Scientist: The target is a bacterial methyltransferase domain-containing protein. Its site is a largely hydrophobic surface of helices and loops, met by a three-helix minibinder.

Target sequence: MKTQIAFLREFLRNPGAVGAIAPSSPSLAREMVRQAGVLQARTIVEFGPGTGAFTREIVKQAVPEARFLAIERNPTLARILQQELPSVRVCHDSVENLGAILHREGIGQVDCILSGLPWAAFSEQLQDRLLEEACRNLAPRGRFVTFAYLQGLLLPAGRRFARKIRRKFAHTEKSPVVWRNLPPAFVYRCQR

Starting binder: SEERFNLAMSLLEKVSELKKKFASGGDPKEKRKLRREISILIAIIFELLADSPEATKVIEEIYV

Predicted structure:
Amino acid sequence: MKTQIAFLREFLRNPGAVGAIAPSSPSLAREMVRQAGVLQARTIVEFGPGTGAFTREIVKQAVPEARFLAIERNPTLARILQQELPSVRVCHDSVENLGAILHREGIGQVDCILSGLPWAAFSEQLQDRLLEEACRNLAPRGRFVTFAYLQGLLLPAGRRFARKIRRKFAHTEKSPVVWRNLPPAFVYRCQR
Amino acid sequence: SEERFNLAMSLLEKVSELKKKFASGGDPKEKRKLRREISILIAIIFELLADSPEATKVIEEIYV
Repeated sequence: MKTQIAFLREFLRNPGAVGAIAPSSPSLAREMVRQAGVLQARTIVEFGPGTGAFTREIVKQAVPEARFLAIERNPTLARILQQELPSVRVCHDSVENLGAILHREGIGQVDCILSGLPWAAFSEQLQDRLLEEACRNLAPRGRFVTFAYLQGLLLPAGRRFARKIRRKFAHTEKSPVVWRNLPPAFVYRCQR
Repeated sequence: SEERFNLAMSLLEKVSELKKKFASGGDPKEKRKLRREISILIAIIFELLADSPEATKVIEEIYV
């Protein structure tokens, strides 16, 4: 088990290997941005931008006045993304620290949060902590969006997350399925 | 279990190969077959990894 865990860690830290379980399409990025309401947002936060698939679409759609903050745990990915997108504020930090990060950045509450994190793969305790932190920092009627793979709804981990997210927000809806994405995905749109 | 974890790692490698094949292919029939296969394998990978507290911990360390 120790050797296999080390292999998994090395595999997931490799940017080229992340594509096996990461979002892969501009179509999903556009649906995420649409569901989040980025065009109308003054403050935008992204959780786990990775290689920047959603990040680039956010930059394209956000109004010039918008404050956009991306929080990335991986120091290598954070550095690369910051270099590629100098206009984006990329924070090398944990999304668990959202409140402290916002305070440090002089941001009160956030109009939308877009998440690229693999939520169904997290423990339920971590899911609870992160969703509570996100919800606490959203403005009234602020939106939290994250994607899910369609086939995941047939399996226990995906179904558990689906139930949890509906319970944590006042309103939760699913977007139409983005069939062009590989695998097919949809967006949870959650509102405070 | 070690067997389920090894299977998940093997499936991750297979998905990487299939995604490359999907990106380079032009035949719509072959692309539909690859899409179905990739989608099923990714769902299985998540389920196999979710059964392992050690794997879950690594994923949390990487992303959070």

Colleague: All structures and binding outcomes here are computed, not measured. Swaps are in the binder, and the residues they touch are the target's. Each design builds on, and is compared with, the best design so far.

Scientist: What is expected of E2K with Y63F? Glu2 grazes Met1 and Gln4, while Tyr63, in the third helix, packs against Leu117, Pro118 and Phe122.

Colleague: Likely comparable binding, so neither is kept. Lys2 only brushes Gln4, and Phe63 retains the tyrosine's partners.

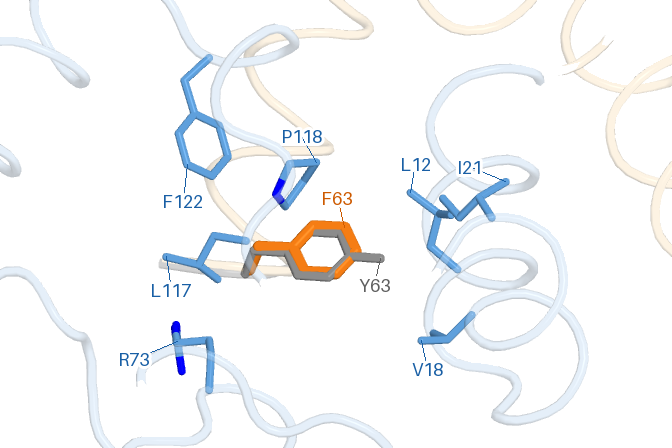
Y63F near target Leu117, Pro118 and Phe122, with the old side chain gray, the new orange and target residues blue. These views use one predicted model apiece and draw its polar contacts as dashes; some don't hold up in repeat predictions, and the text doesn't count them.

Scientist: Val15, in the first helix, hardly reaches Ala20. Does V15L bind more poorly?

Colleague: No, predicted binding is comparable, and we keep valine. Leucine just skims Ala20 and Ile21, probably too lightly to matter.

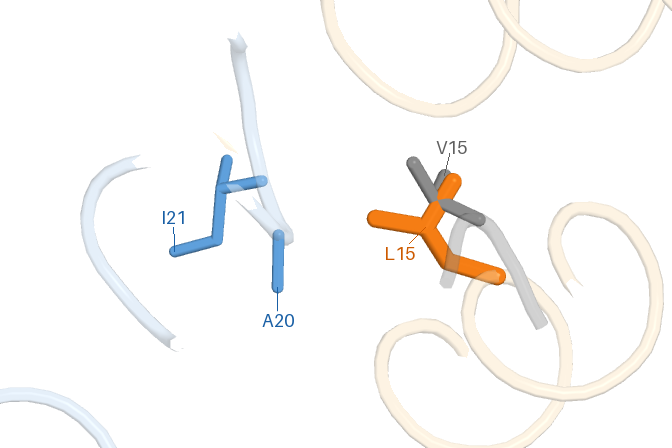
V15L beside target Ala20 and Ile21.

Scientist: Arg35, in the second helix, hydrogen-bonds to the backbone of Trp179 and Asn181 and rests on Leu182. Which way would R35Y move binding?

Colleague: Upward, the predictions say, making this the best design so far. Tyrosine preserves those contacts and adds Pro184. Its ring probably suits this hydrophobic loop while its hydroxyl satisfies the backbone.

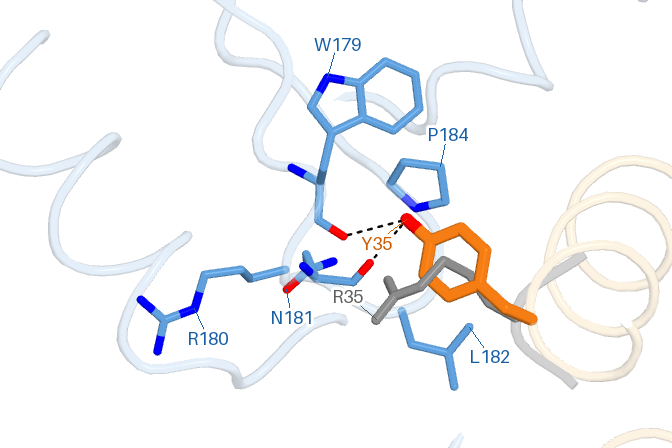
R35Y with target Trp179, Asn181, Leu182 and Pro184.

Scientist: Y35W alters that same loop contact, and I62R replaces an isoleucine lying against the target's Leu12 and Arg13. Gain, loss or wash?

Colleague: A predicted loss. Arg62 bonds to Leu12's backbone and forms a salt bridge with Glu72, but Trp35 leaves the loop. That departure may outweigh the new bonds, though neither swap is isolated.

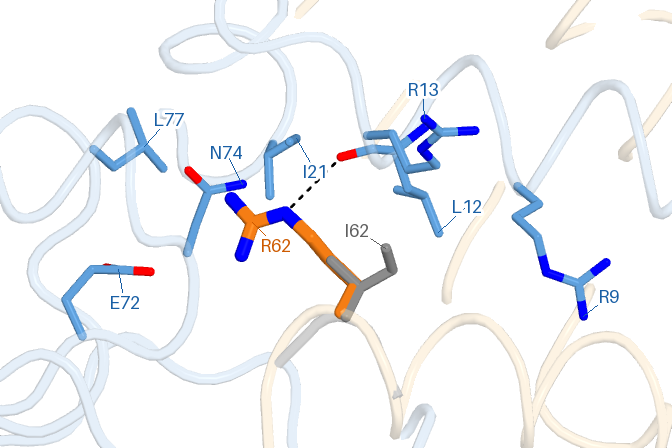
I62R among target Leu12, Arg13, Glu72 and Asn74.

Scientist: What about L12Q with E61S? The binder's Leu12 packs against Phe11 and Ile21, and Glu61 forms a salt bridge with Arg9.

Colleague: Binding is likely much impaired, and the pose shifts. Gln12 retains only Phe11, while Ser61 loses the bridge. Either reduced hydrophobic packing or the missing charge could be responsible.

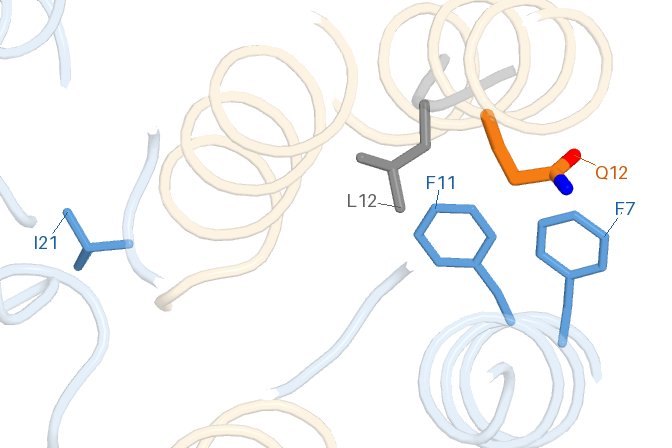
L12Q near target Phe7, Phe11 and Ile21.

Scientist: Does E61L alone, replacing Arg9's partner, weaken binding?

Colleague: Yes, greatly, in the prediction. No reliable binding arrangement emerges. Leucine cannot pair with arginine, which suggests the salt bridge helps position the binder.

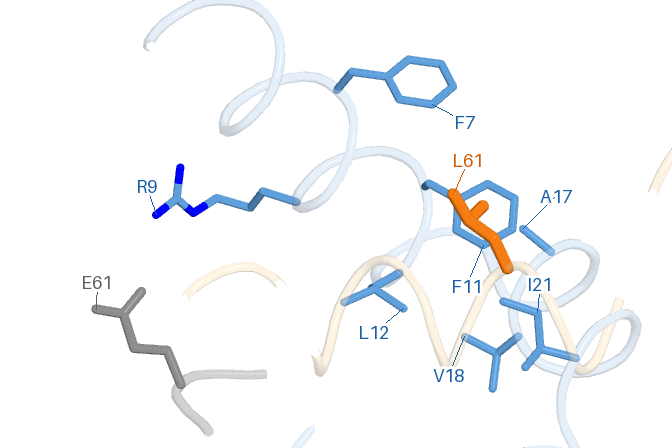
E61L laid onto the earlier design's pose, with target Arg9, Phe11 and Leu12.

Scientist: Asn6 hydrogen-bonds to Gln4, and Lys19 to Ala20's backbone. Where would N6P with K19M take binding?

Colleague: Downward, most likely. Pro6 makes no lasting contact, and Met19 settles against Phe11 and Ala17. Both hydrogen bonds disappear, and proline may also strain the first helix.

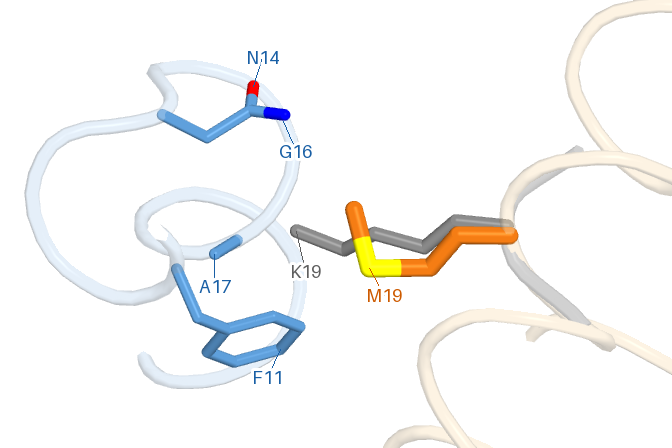
K19M near target Phe11 and Ala17, with the old binder laid onto the new pose.

Scientist: E61K reverses the charge facing Arg9. Gain, loss or wash?

Colleague: A large predicted loss. Lysine gives up the bridge and merely grazes Arg73. Serine, leucine and lysine all lack the negative charge this spot appears to need.

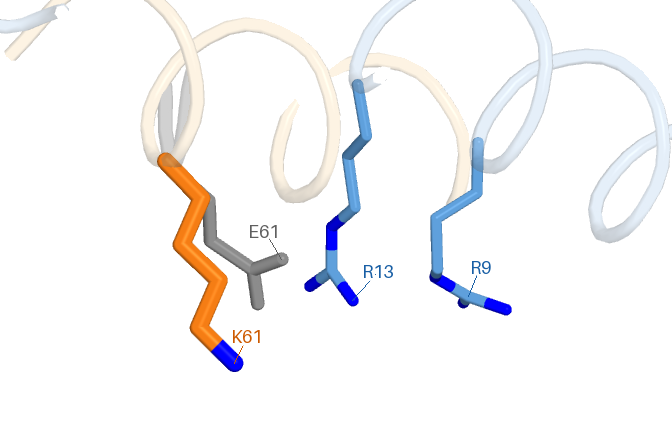
E61K with target Arg9 and Arg13.

Scientist: What is the forecast for E60K with Y63F? Glu60 hydrogen-bonds to Ser123 and lies against Phe122 and Leu126, while Tyr63 meets Leu117, Pro118 and Phe122.

Colleague: Likely impaired binding. Lys60 trades the Ser123 bonds for a salt bridge with Glu96, but approaches the positive Arg129. Phe63 exchanges Leu117 for the target's Leu12. Either swap might carry the cost.

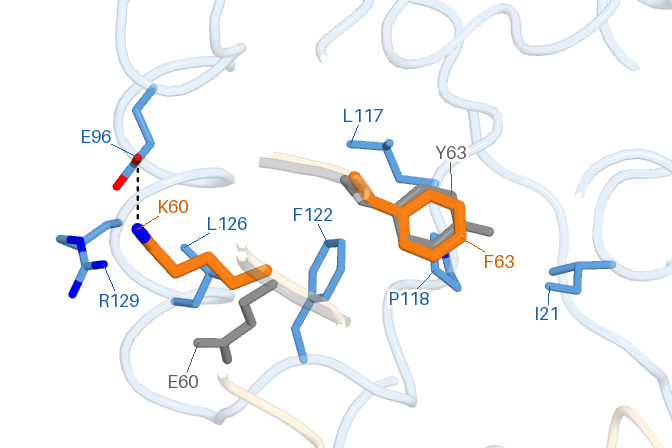
Y63F and E60K with target Glu96, Leu117, Phe122 and Arg129.

Scientist: Val58 nestles against Ile5, Leu8 and Arg9. Is V58M a poorer binder?

Colleague: Yes, it is predicted to be. Methionine keeps the same partners, so its own contacts don't explain the drop. The longer chain may nudge its neighbors, since the binder's Ile62 loses Arg13.

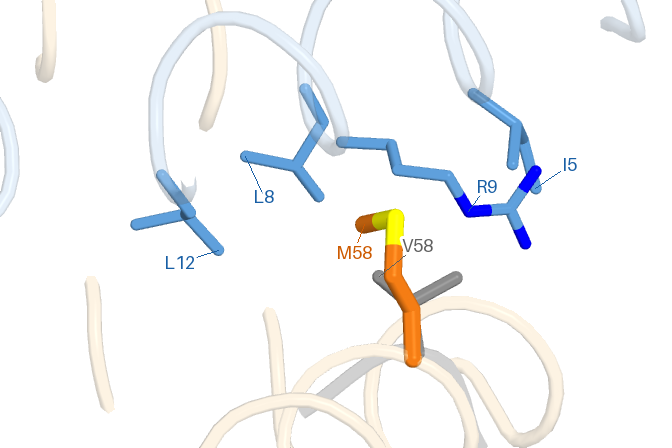
V58M against target Ile5, Leu8 and Arg9.

Scientist: Suppose Lys19, bonded to Ala20's backbone, undergoes K19R. Which way does binding go?

Colleague: Upward, most likely, and we carry it forward with Tyr35. Arginine hydrogen-bonds to the backbones of Ile21 and Leu182, packing against both and Pro23. Its broad guanidinium group plausibly links two stretches of target where lysine reached one.

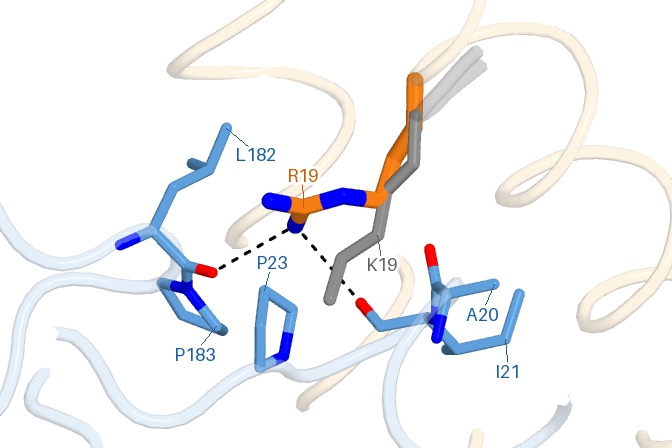
K19R with target Ala20, Ile21, Pro23 and Leu182.

Scientist: Ser1 brushes Met1. Glu47, in the second helix, lies against Leu155 and Pro156 and bonds to Ala157's backbone. Is S1D with E47K a gain, loss or wash?

Colleague: A computed loss. Asp1 finds no steady partner, and Lys47 retains only Leu155. Lysine cannot accept a backbone hydrogen bond, a plausible cause, though the swaps come together.

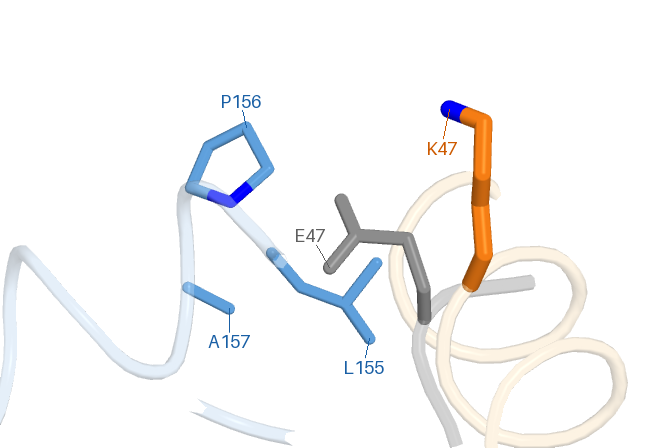
E47K beside target Leu155, Pro156 and Ala157.

Scientist: What do you expect from S1K with S39E? Ser1 lightly touches Met1, and Ser39 sits against Gln151.

Colleague: Likely impaired binding, with a shifted pose. Lys1 holds nothing consistently, and Glu39 leaves Gln151, only skimming Pro23 and Leu182. A larger, charged residue may fit poorly there.

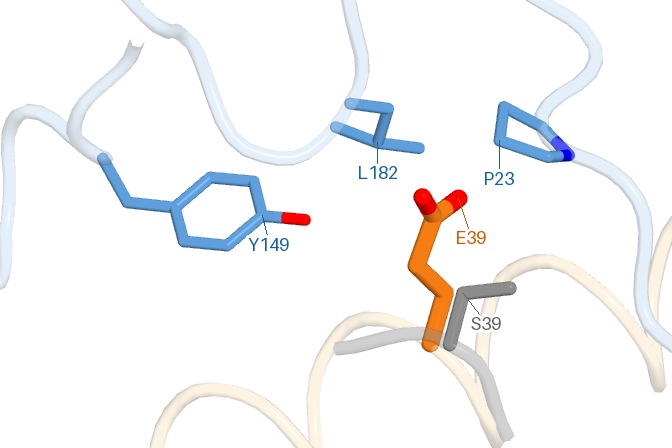
S39E near target Pro23, Tyr149 and Leu182, with the old binder laid onto the new pose.

Scientist: Glu47 holds the Leu155 to Ala157 stretch, and Glu60 bonds to Ser123. Does E47Q with E60K bind more poorly?

Colleague: No, it is predicted to bind more strongly, becoming the best design so far. Gln47 keeps the backbone bond and adds packing against Ala157. Lys60 again pairs with Glu96, close to Arg129. Glutamine may suit its nonpolar neighbors by bonding without a charge, but neither swap can be credited alone.

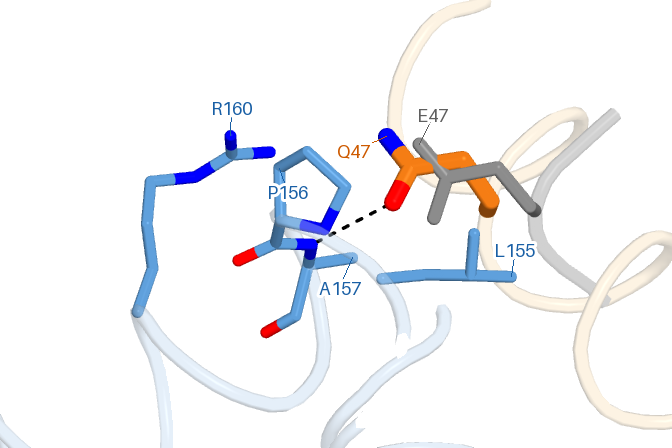
E47Q with target Leu155, Pro156, Ala157 and Arg160.

Scientist: Tyr63 now touches the target's Leu12, Leu117, Pro118 and Phe122. Where would Y63F alone move binding?

Colleague: Downward, most likely. Phenylalanine loses Leu117, as it does in the earlier E60K pairing, so the hydroxyl may supply useful reach. In the comparable design with E2K, that contact survives.

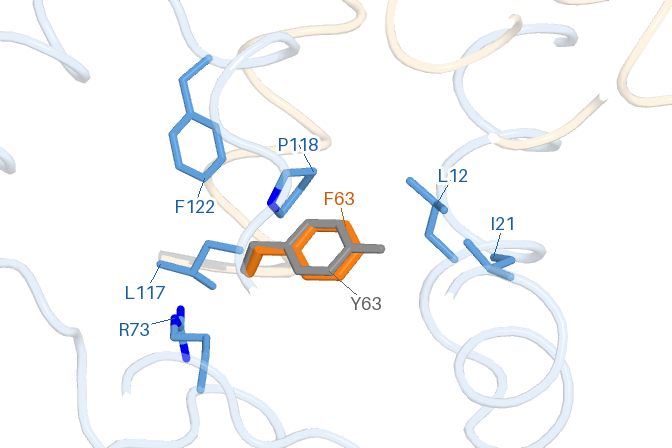
Y63F among target Leu12, Leu117, Pro118 and Phe122.

Scientist: Ala50, in the second helix, sits against Ala121. Is A50M a gain, loss or wash?

Colleague: A large predicted loss. Methionine reaches Ala120, Ala121 and Ala157, while the binder's Gln47 loses its packing on Ala157. The extra bulk probably crowds a snug spot.

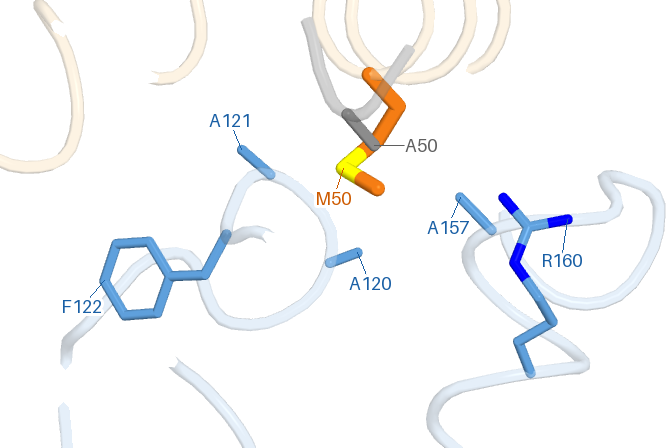
A50M near target Ala120, Ala121 and Ala157.

Scientist: Which design comes out best overall?

Colleague: The one carrying K19R, R35Y, E47Q and E60K. Its predicted binding is far better than the start's, with a confidently modelled interface.

Final binder: SEERFNLAMSLLEKVSELRKKFASGGDPKEKRKLYREISILIAIIFQLLADSPEATKVIKEIYV

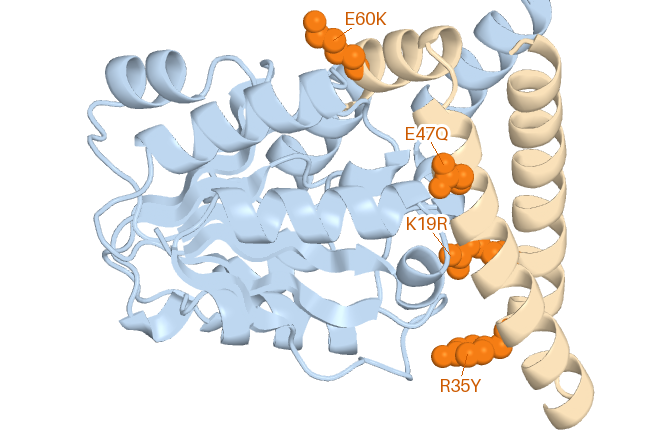
The final complex, with the target pale blue, the binder pale orange and side chains differing from the start as orange spheres.

Scientist: So what does this target want from a binder?

Colleague: The predictions favor hydrophobic packing secured by well-placed polar groups. The binder's Phe5, Met9 and Leu12 cover the target's first helix, Ile42 and Phe46 meet Tyr149, and Val64 lies against Phe122, Leu126 and Leu130.

Position 61 appears to need a negative charge, with glutamate bridging the target's Arg9 and Arg13. Arginine at 19 and tyrosine at 35 suit the loop around the target's Leu182, each bonding to its backbone. Tyrosine is preferred at 63, and glutamine at 47 with lysine at 60 is favored as a pair.

The predictions argue against removing the charge at 61 or adding bulk at 50 and 58. With less certainty, because they come in paired swaps, they also disfavor proline at 6, tryptophan at 35, glutamate at 39 and lysine at 47.